# Tuning a nanobody against a RelE/StbE toxin

The target was a RelE/StbE family mRNA interferase from Candidatus Nomurabacteria, the toxin of a type II toxin-antitoxin system. Its binding site combined a helical face with neighboring strands, including the one at the start of the chain.

Target sequence: MKIIPGKKFEKKVAKLPLVVQKALSSKLIIFVSNPFAVVLNNHQLHREKKQYRSINITADYRILYEQYDEDTVRLIDIDTHSNLY

Starting nanobody: QVQLQESGGGLVQAGDSLRLSCAASGRTYRIRAMGWFRQAPGKEREFVAASDEDEGSNDSVKGRFTISRNNAKNTVYLQMNSLKPEDTAVYYCVALIRELDSKHDTYEFRVYWGQGTQVTVSS

Predicted starting complex, target first:
Amino acid sequence: MKIIPGKKFEKKVAKLPLVVQKALSSKLIIFVSNPFAVVLNNHQLHREKKQYRSINITADYRILYEQYDEDTVRLIDIDTHSNLY
Amino acid sequence: QVQLQESGGGLVQAGDSLRLSCAASGRTYRIRAMGWFRQAPGKEREFVAASDEDEGSNDSVKGRFTISRNNAKNTVYLQMNSLKPEDTAVYYCVALIRELDSKHDTYEFRVYWGQGTQVTVSS
């Protein structure tokens, strides 16, 4: 699996609290191994965002990602769930 | 481009302690985090603990396992205390790598896996 972080995603990660950045790294290790691990709460979004999926990074922070092809995902955005949904 | 070498596995008794080590070599400056997974016979791989480049983290295997890192040696450790028979598994070291894809001039995350070390806990 290839994980391609988008420019918007990388820019936002750089401004996040260090604790969230560390949680992101741990969750990406889990995601590559099992994208649908229960801790990730991986689910498709609805309406205008249904091309995206969401995974949990912390209690409040989420990643939005897009399945580009069978072997490649693109990380689109990271923020609190209230800011993303 | 990154190689992981686990060591420290073996056969121990319930209640014993064991310390696993994983040394990274190659392009180690690209490592963003290291961690441990385990796989018991007939079960799926299970996340144990992870750390990033600056700090060890403790994903409690109910407060019994502690992860730590020696950045000078590019080595991560898993200290396993109060071992139980259900801890019997192959333990895998993993590293999260941020790599440049020179073909597209973009960065990618990839996970590299060690070969695993067997831990067997007898009752």

Residues are numbered sequentially along each chain, without an antibody numbering scheme. All structures and binding effects here were computed, not measured.

At the start, the nanobody's framework and CDR3 covered the target's helix around Ile29, CDR2 reached its Lys22, and CDR3 paired backbones with its Ile3. Each variant was built on and compared with the reference, the best design up to that point.

## 1. V111D

With V111D in CDR3, predicted affinity increased. The binder's Val111 had rested against the target's Val32. Aspartate kept that contact and added a hydrogen bond to the backbone of target Met1, probably a useful anchor that valine could not supply. Elsewhere, binder Arg32 gained a hydrogen bond to target Ser25, while binder Glu55 lost its salt bridge to target Lys22. This variant became the reference.

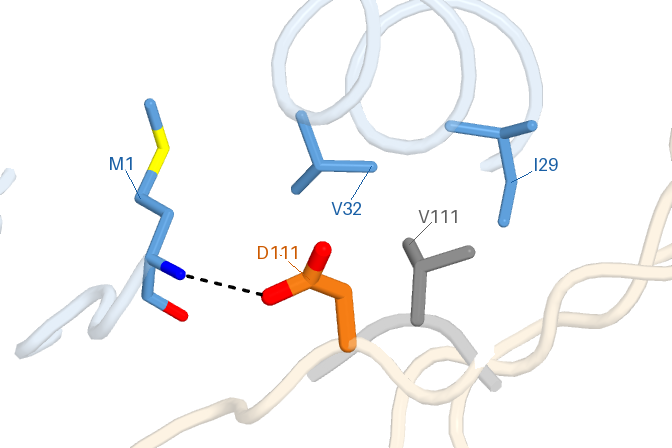
V111D with target Met1, Ile29 and Val32; the old side chain is gray, the new one orange and the target's residues blue. Throughout, dashed lines are the polar contacts of just the one model drawn; the text goes by what most predictions agree on, which may be fewer bonds.

## 2. D54F/K103D

The pair D54F/K103D ranked far lower. Neither position had held a steady contact. In CDR2, the new Phe54 lay against the target's Leu18 and Lys22, while Asp103 in CDR3 still found no partner. The added packing does not explain the drop, and neither swap can be blamed individually.

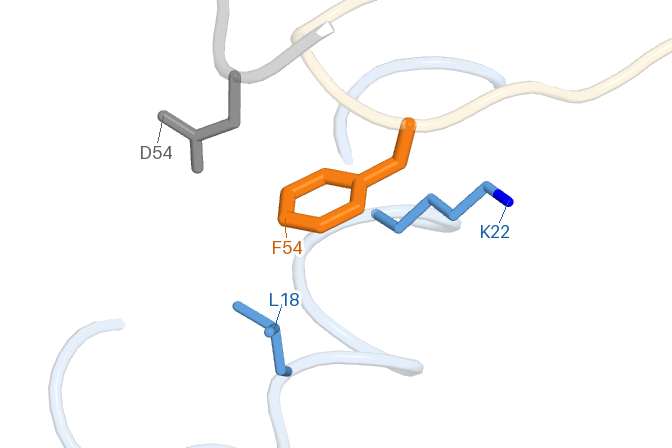
D54F with target Leu18 and Lys22, the old binder overlaid on the new pose.

## 3. D111Y

Predicted affinity decreased sharply with D111Y. Tyrosine still touched the target's Val32 but gave up the hydrogen bond to its Met1, and binder Arg32 lost its bond to target Ser25. A bulky ring seemed a poor substitute for a short polar anchor.

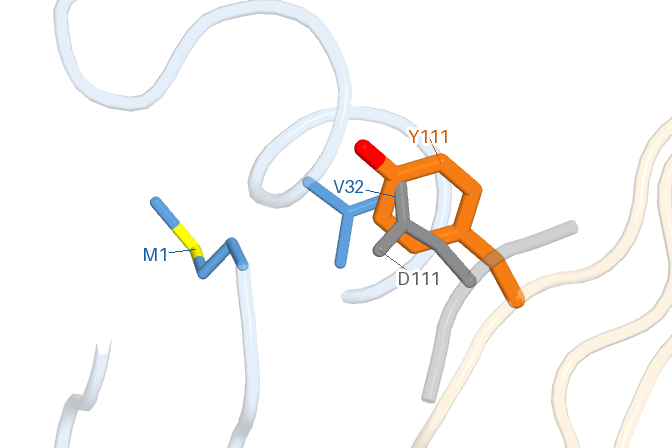
D111Y with target Met1 and Val32.

## 4. A33I

A33I, in CDR1, ranked lower. Isoleucine met the same target residues as alanine, Ser25 and Ile29. Meanwhile, binder Arg32 lost its hydrogen bond to Ser25, and binder Ala50 came away from target Ser26. In this setting, the extra bulk may have disturbed its neighbors without reaching anything new.

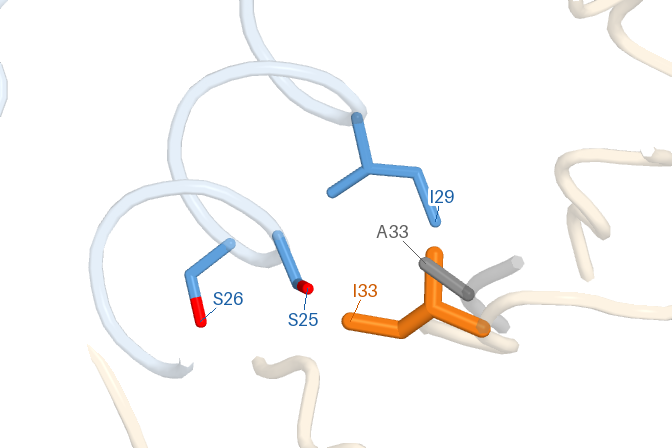
A33I with target Ser25, Ser26 and Ile29.

## 5. G56L

Swapping in G56L decreased predicted affinity. Gly56 in CDR2 had no stable partner, whereas leucine reached the target's Ser26, Lys27 and Ile30. These added contacts leave the decline unexplained.

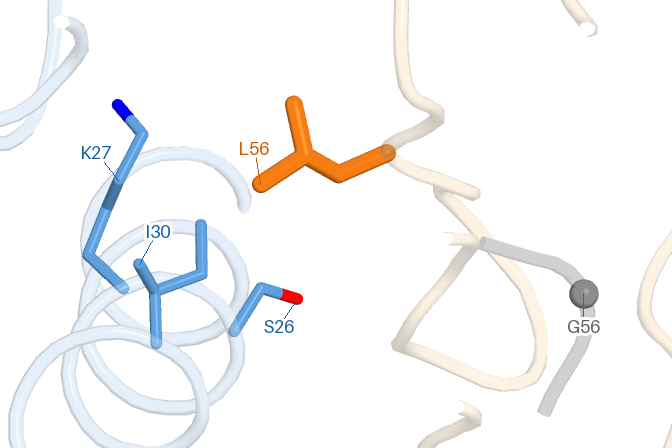
G56L with target Ser26, Lys27 and Ile30, the old binder overlaid on the new pose.

## 6. G35M

G35M ranked far below the reference. Gly35 in CDR1 had only grazed the target's Ile29, and with methionine there the complex could not be modelled reliably. The glycine may have left room that the target's helix needed.

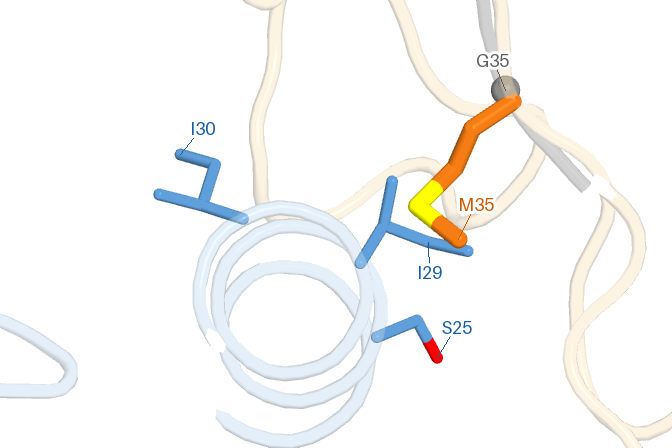
G35M laid onto the earlier design's pose, with target Ser25, Ile29 and Ile30.

## 7. M34Y

For M34Y, predicted affinity decreased. Both side chains only brushed the target's Ile29, but binder Arg32 lost its hydrogen bond to target Ser25. Position 34 usually faces a nanobody's core, so the ring may have acted indirectly by shifting CDR1.

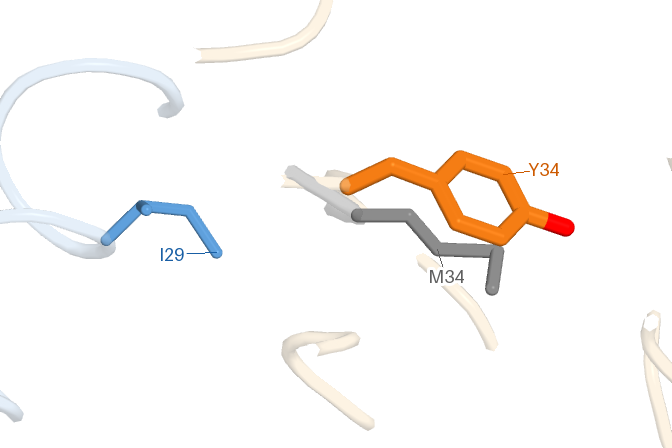
M34Y with target Ile29.

## 8. D52N

The CDR2 swap D52N brought a large decrease in predicted affinity. Asp52 had made slight contact with the target's Lys22, while the neutral asparagine settled against its Ser25. So small a change in contacts does not account for the size of the loss.

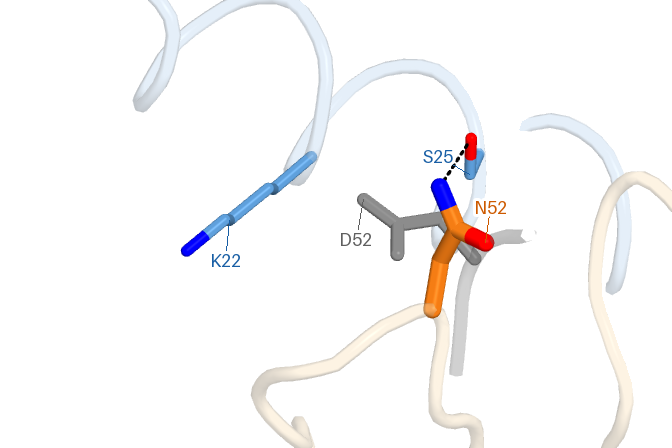
D52N with target Lys22 and Ser25.

## 9. G35H

G35H ranked much lower. In place of glycine's light touch on the target's Ile29, histidine left no trustworthy binding pose. A rigid ring and a flexible methionine had fared alike, suggesting a shortage of space.

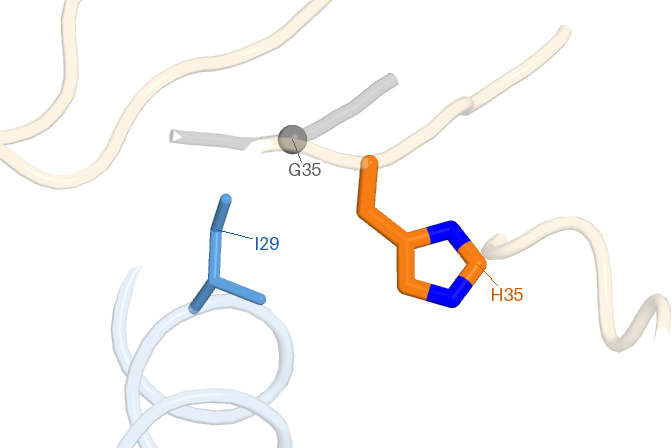
G35H with target Ile29.

## 10. E108V/F109L

Together, E108V/F109L in CDR3 increased predicted affinity. Glu108 had lain against the target's Lys2, and valine contacted both Lys2 and Ile3. Leu109 kept the backbone hydrogen bond to Ile3 and the contact with target Pro5, though not phenylalanine's packing against Ile3. Binder Asp101 also gained a salt bridge to Lys2, and binder Leu96 reached target Val32.

Valine favors extended backbones, which may have suited this strand pairing, but neither swap was tested alone. The double variant became the reference.

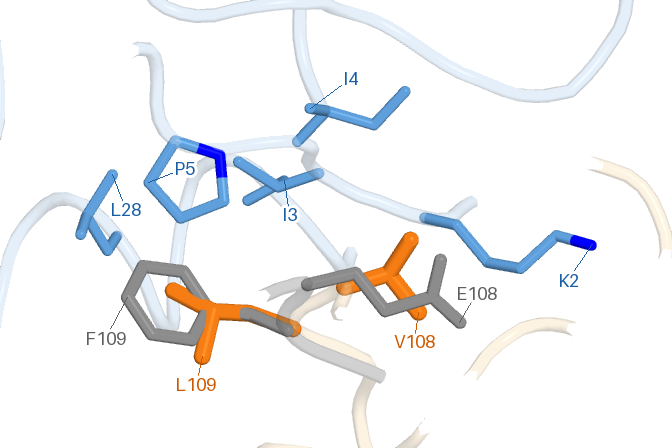
E108V/F109L with target Lys2, Ile3, Ile4, Pro5 and Leu28.

## 11. D52S

D52S left predicted affinity essentially unchanged. In the new reference, Asp52 formed a salt bridge with the target's Lys22, whereas serine merely skimmed its Ser25. The bridge appeared dispensable, so lost charge alone was an unlikely explanation for the earlier asparagine result.

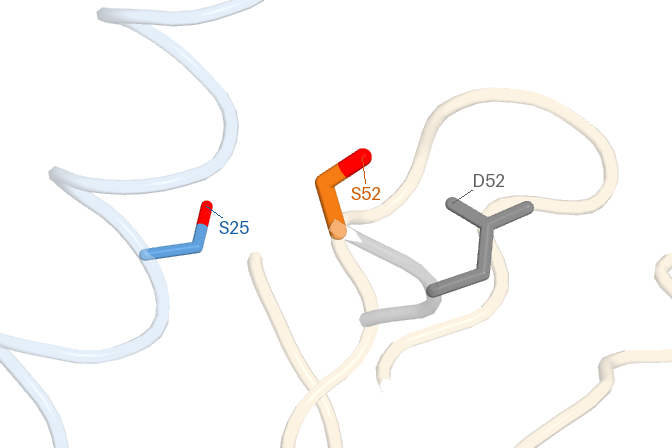
D52S with target Ser25, the old binder overlaid on the new pose.

## 12. E53R

The charge reversal E53R ranked about level with the reference. Glu53 in CDR2 had hardly touched the target's Lys22, and arginine held no lasting contact. Binder Phe37 lost contact with target Ser33 at no evident cost. Position 53 was probably too peripheral for its charge to matter.

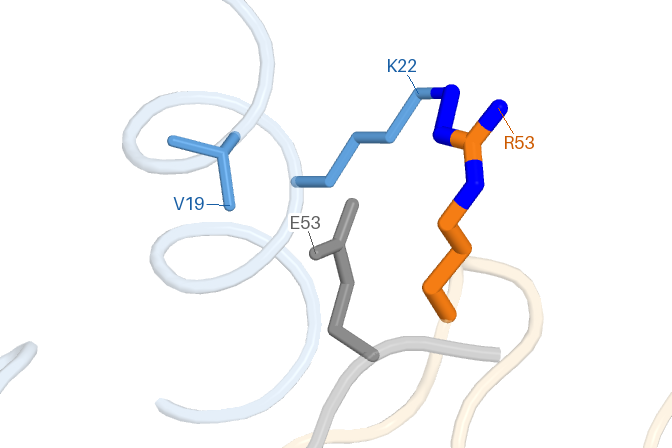
E53R with target Val19 and Lys22.

## 13. Y107F

With Y107F in CDR3, predicted affinity held steady. Either ring made only glancing contact with the target's Ile3, Ile4 and Pro5, so the hydroxyl seemed unimportant. A new salt bridge between binder Lys103 and target Glu70 brought no clear benefit.

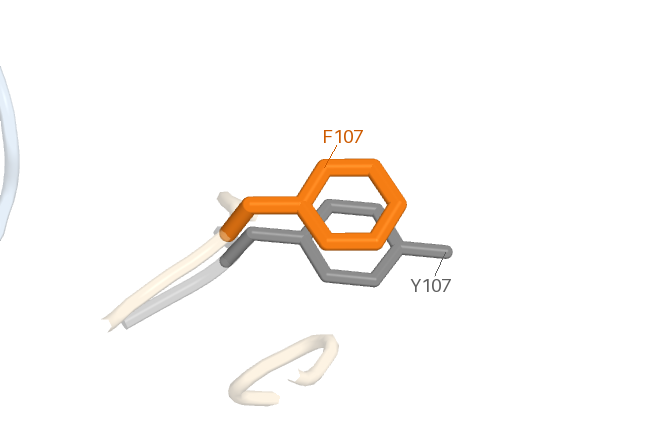
Y107F, with no target residue close enough to be drawn.

## 14. D52S/L96M

D52S/L96M ranked about the same as the reference. Ser52 again gave up the salt bridge to the target's Lys22. In CDR3, Leu96 had packed against target Leu28 and Val32, and methionine covered Leu28 and Ile29 instead. Another sizeable nonpolar side chain could apparently serve this hydrophobic patch.

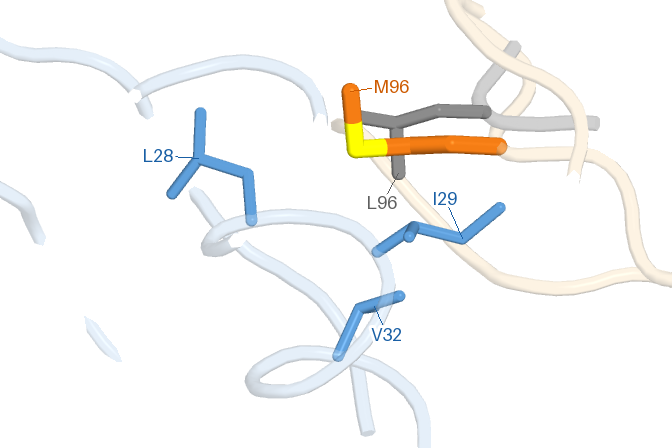
L96M with target Leu28, Ile29 and Val32.

## 15. D52N/L96T

Predicted affinity decreased for D52N/L96T. Asn52 traded the salt bridge for faint contacts with the target's Lys22 and Ser25. Thr96 lost leucine's packing against target Leu28 and Val32 and only grazed Ile29. Either swap could have contributed.

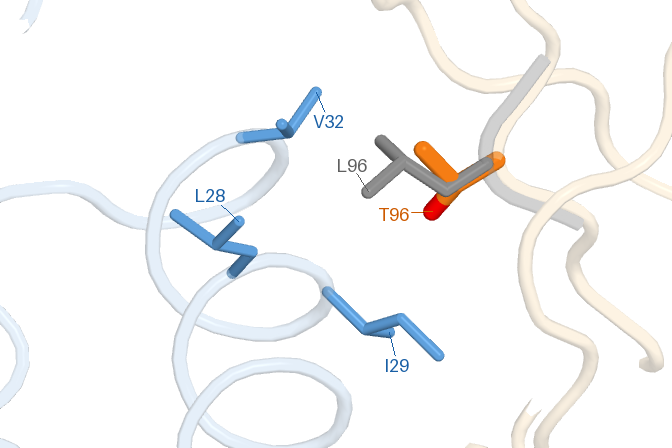
L96T, from the double swap, with target Leu28, Ile29 and Val32.

## 16. L96T

On its own, L96T also ranked lower. Threonine again left the target's Leu28 and Val32 and scarcely reached its Ile29. This swap was therefore enough to cause a decline, probably because threonine is too short and polar for a patch that leucine or methionine could fill.

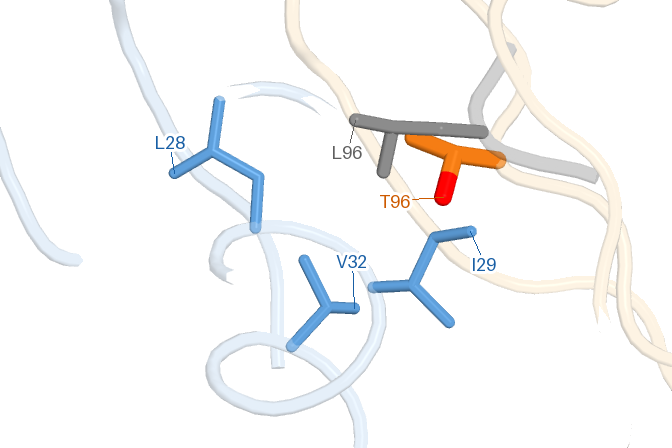
L96T with target Leu28, Ile29 and Val32.

## 17. E55T

E55T made no appreciable difference to predicted affinity. Glu55 in CDR2 no longer had the salt bridge to target Lys22 seen at the start, and threonine found no steady partner either. Binder Leu109 picked up packing against target Ile3 without changing the outcome.

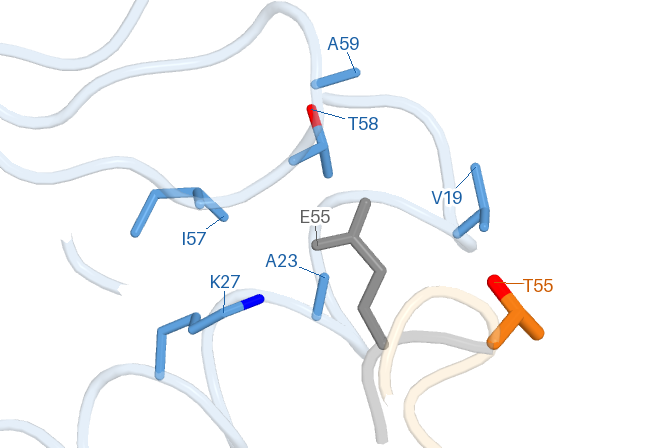
E55T with target Val19, Ala23, Lys27, Ile57, Thr58 and Ala59.

## 18. G56V

The G56V variant ranked alongside the reference. Like glycine, valine stayed out of regular contact, although binder Asp52 gained a hydrogen bond to target Ser25. Valine may have been tolerated because it stopped short of the helix that leucine had reached, though the references differed.

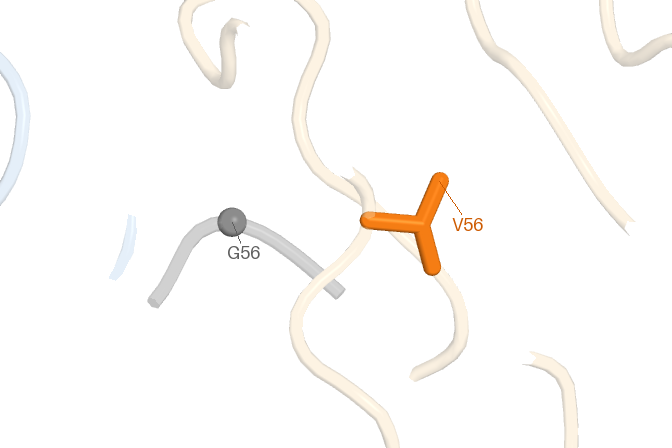
G56V, the old binder overlaid on the new pose, with no target residue close enough to be drawn.

## 19. A33I

This time, A33I increased predicted affinity. Ala33 had contacted only the target's Ile29, while isoleucine spanned Ser25, Leu28 and Ile29. In the framework, binder Phe37 gained target Ile30 and binder Phe47 gained target Ser26, which Ala50 released.

The same swap had ranked lower before E108V/F109L, when it did not reach Leu28. The altered CDR3 may have let isoleucine fit more fully against the helix. This variant became the reference.

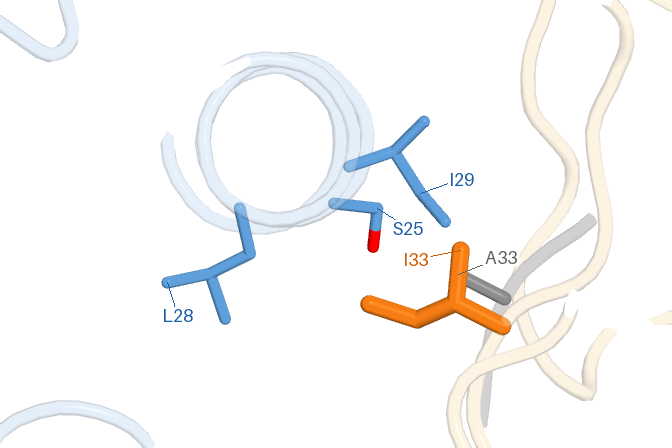
A33I with target Ser25, Leu28 and Ile29.

## The resulting design

The best design carried A33I/E108V/F109L/V111D. It ranked far higher than the starting nanobody, and its interface was predicted with confidence.

Final nanobody: QVQLQESGGGLVQAGDSLRLSCAASGRTYRIRIMGWFRQAPGKEREFVAASDEDEGSNDSVKGRFTISRNNAKNTVYLQMNSLKPEDTAVYYCVALIRELDSKHDTYVLRDYWGQGTQVTVSS

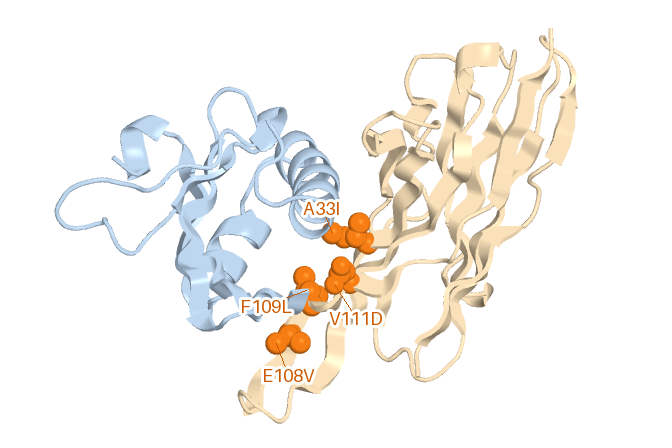
The whole final complex, with the target pale blue, the binder pale orange and side chains that differ from the start as orange spheres.

## What this target wants from a binder

The predictions favored nonpolar cover for the target's Leu28, Ile29, Ile30 and Val32, supplied by binder Ile33, Phe37, Phe47, Val94 and Leu96. Position 96 suited leucine or methionine, while isoleucine at 33 helped only with Val108 and Leu109 in place.

Along the target's first strand, the models favored that valine and leucine pair, a backbone hydrogen bond from binder position 109 to target Ile3, and Asp111 bonding to the backbone of target Met1. In the final model, binder Asp101 also paired with target Lys2, and binder Lys103 and His104 with target Asp69, though their individual value was not isolated. CDR2's salt bridges to target Lys22 looked less essential: serine at 52 was tolerated, as were the single swaps at 53 and 55.

The predictions argued against replacing the binder's Gly35 with anything bulky, and against tyrosine at 34 or 111, asparagine at 52, leucine at 56, threonine at 96 and the D54F/K103D pair.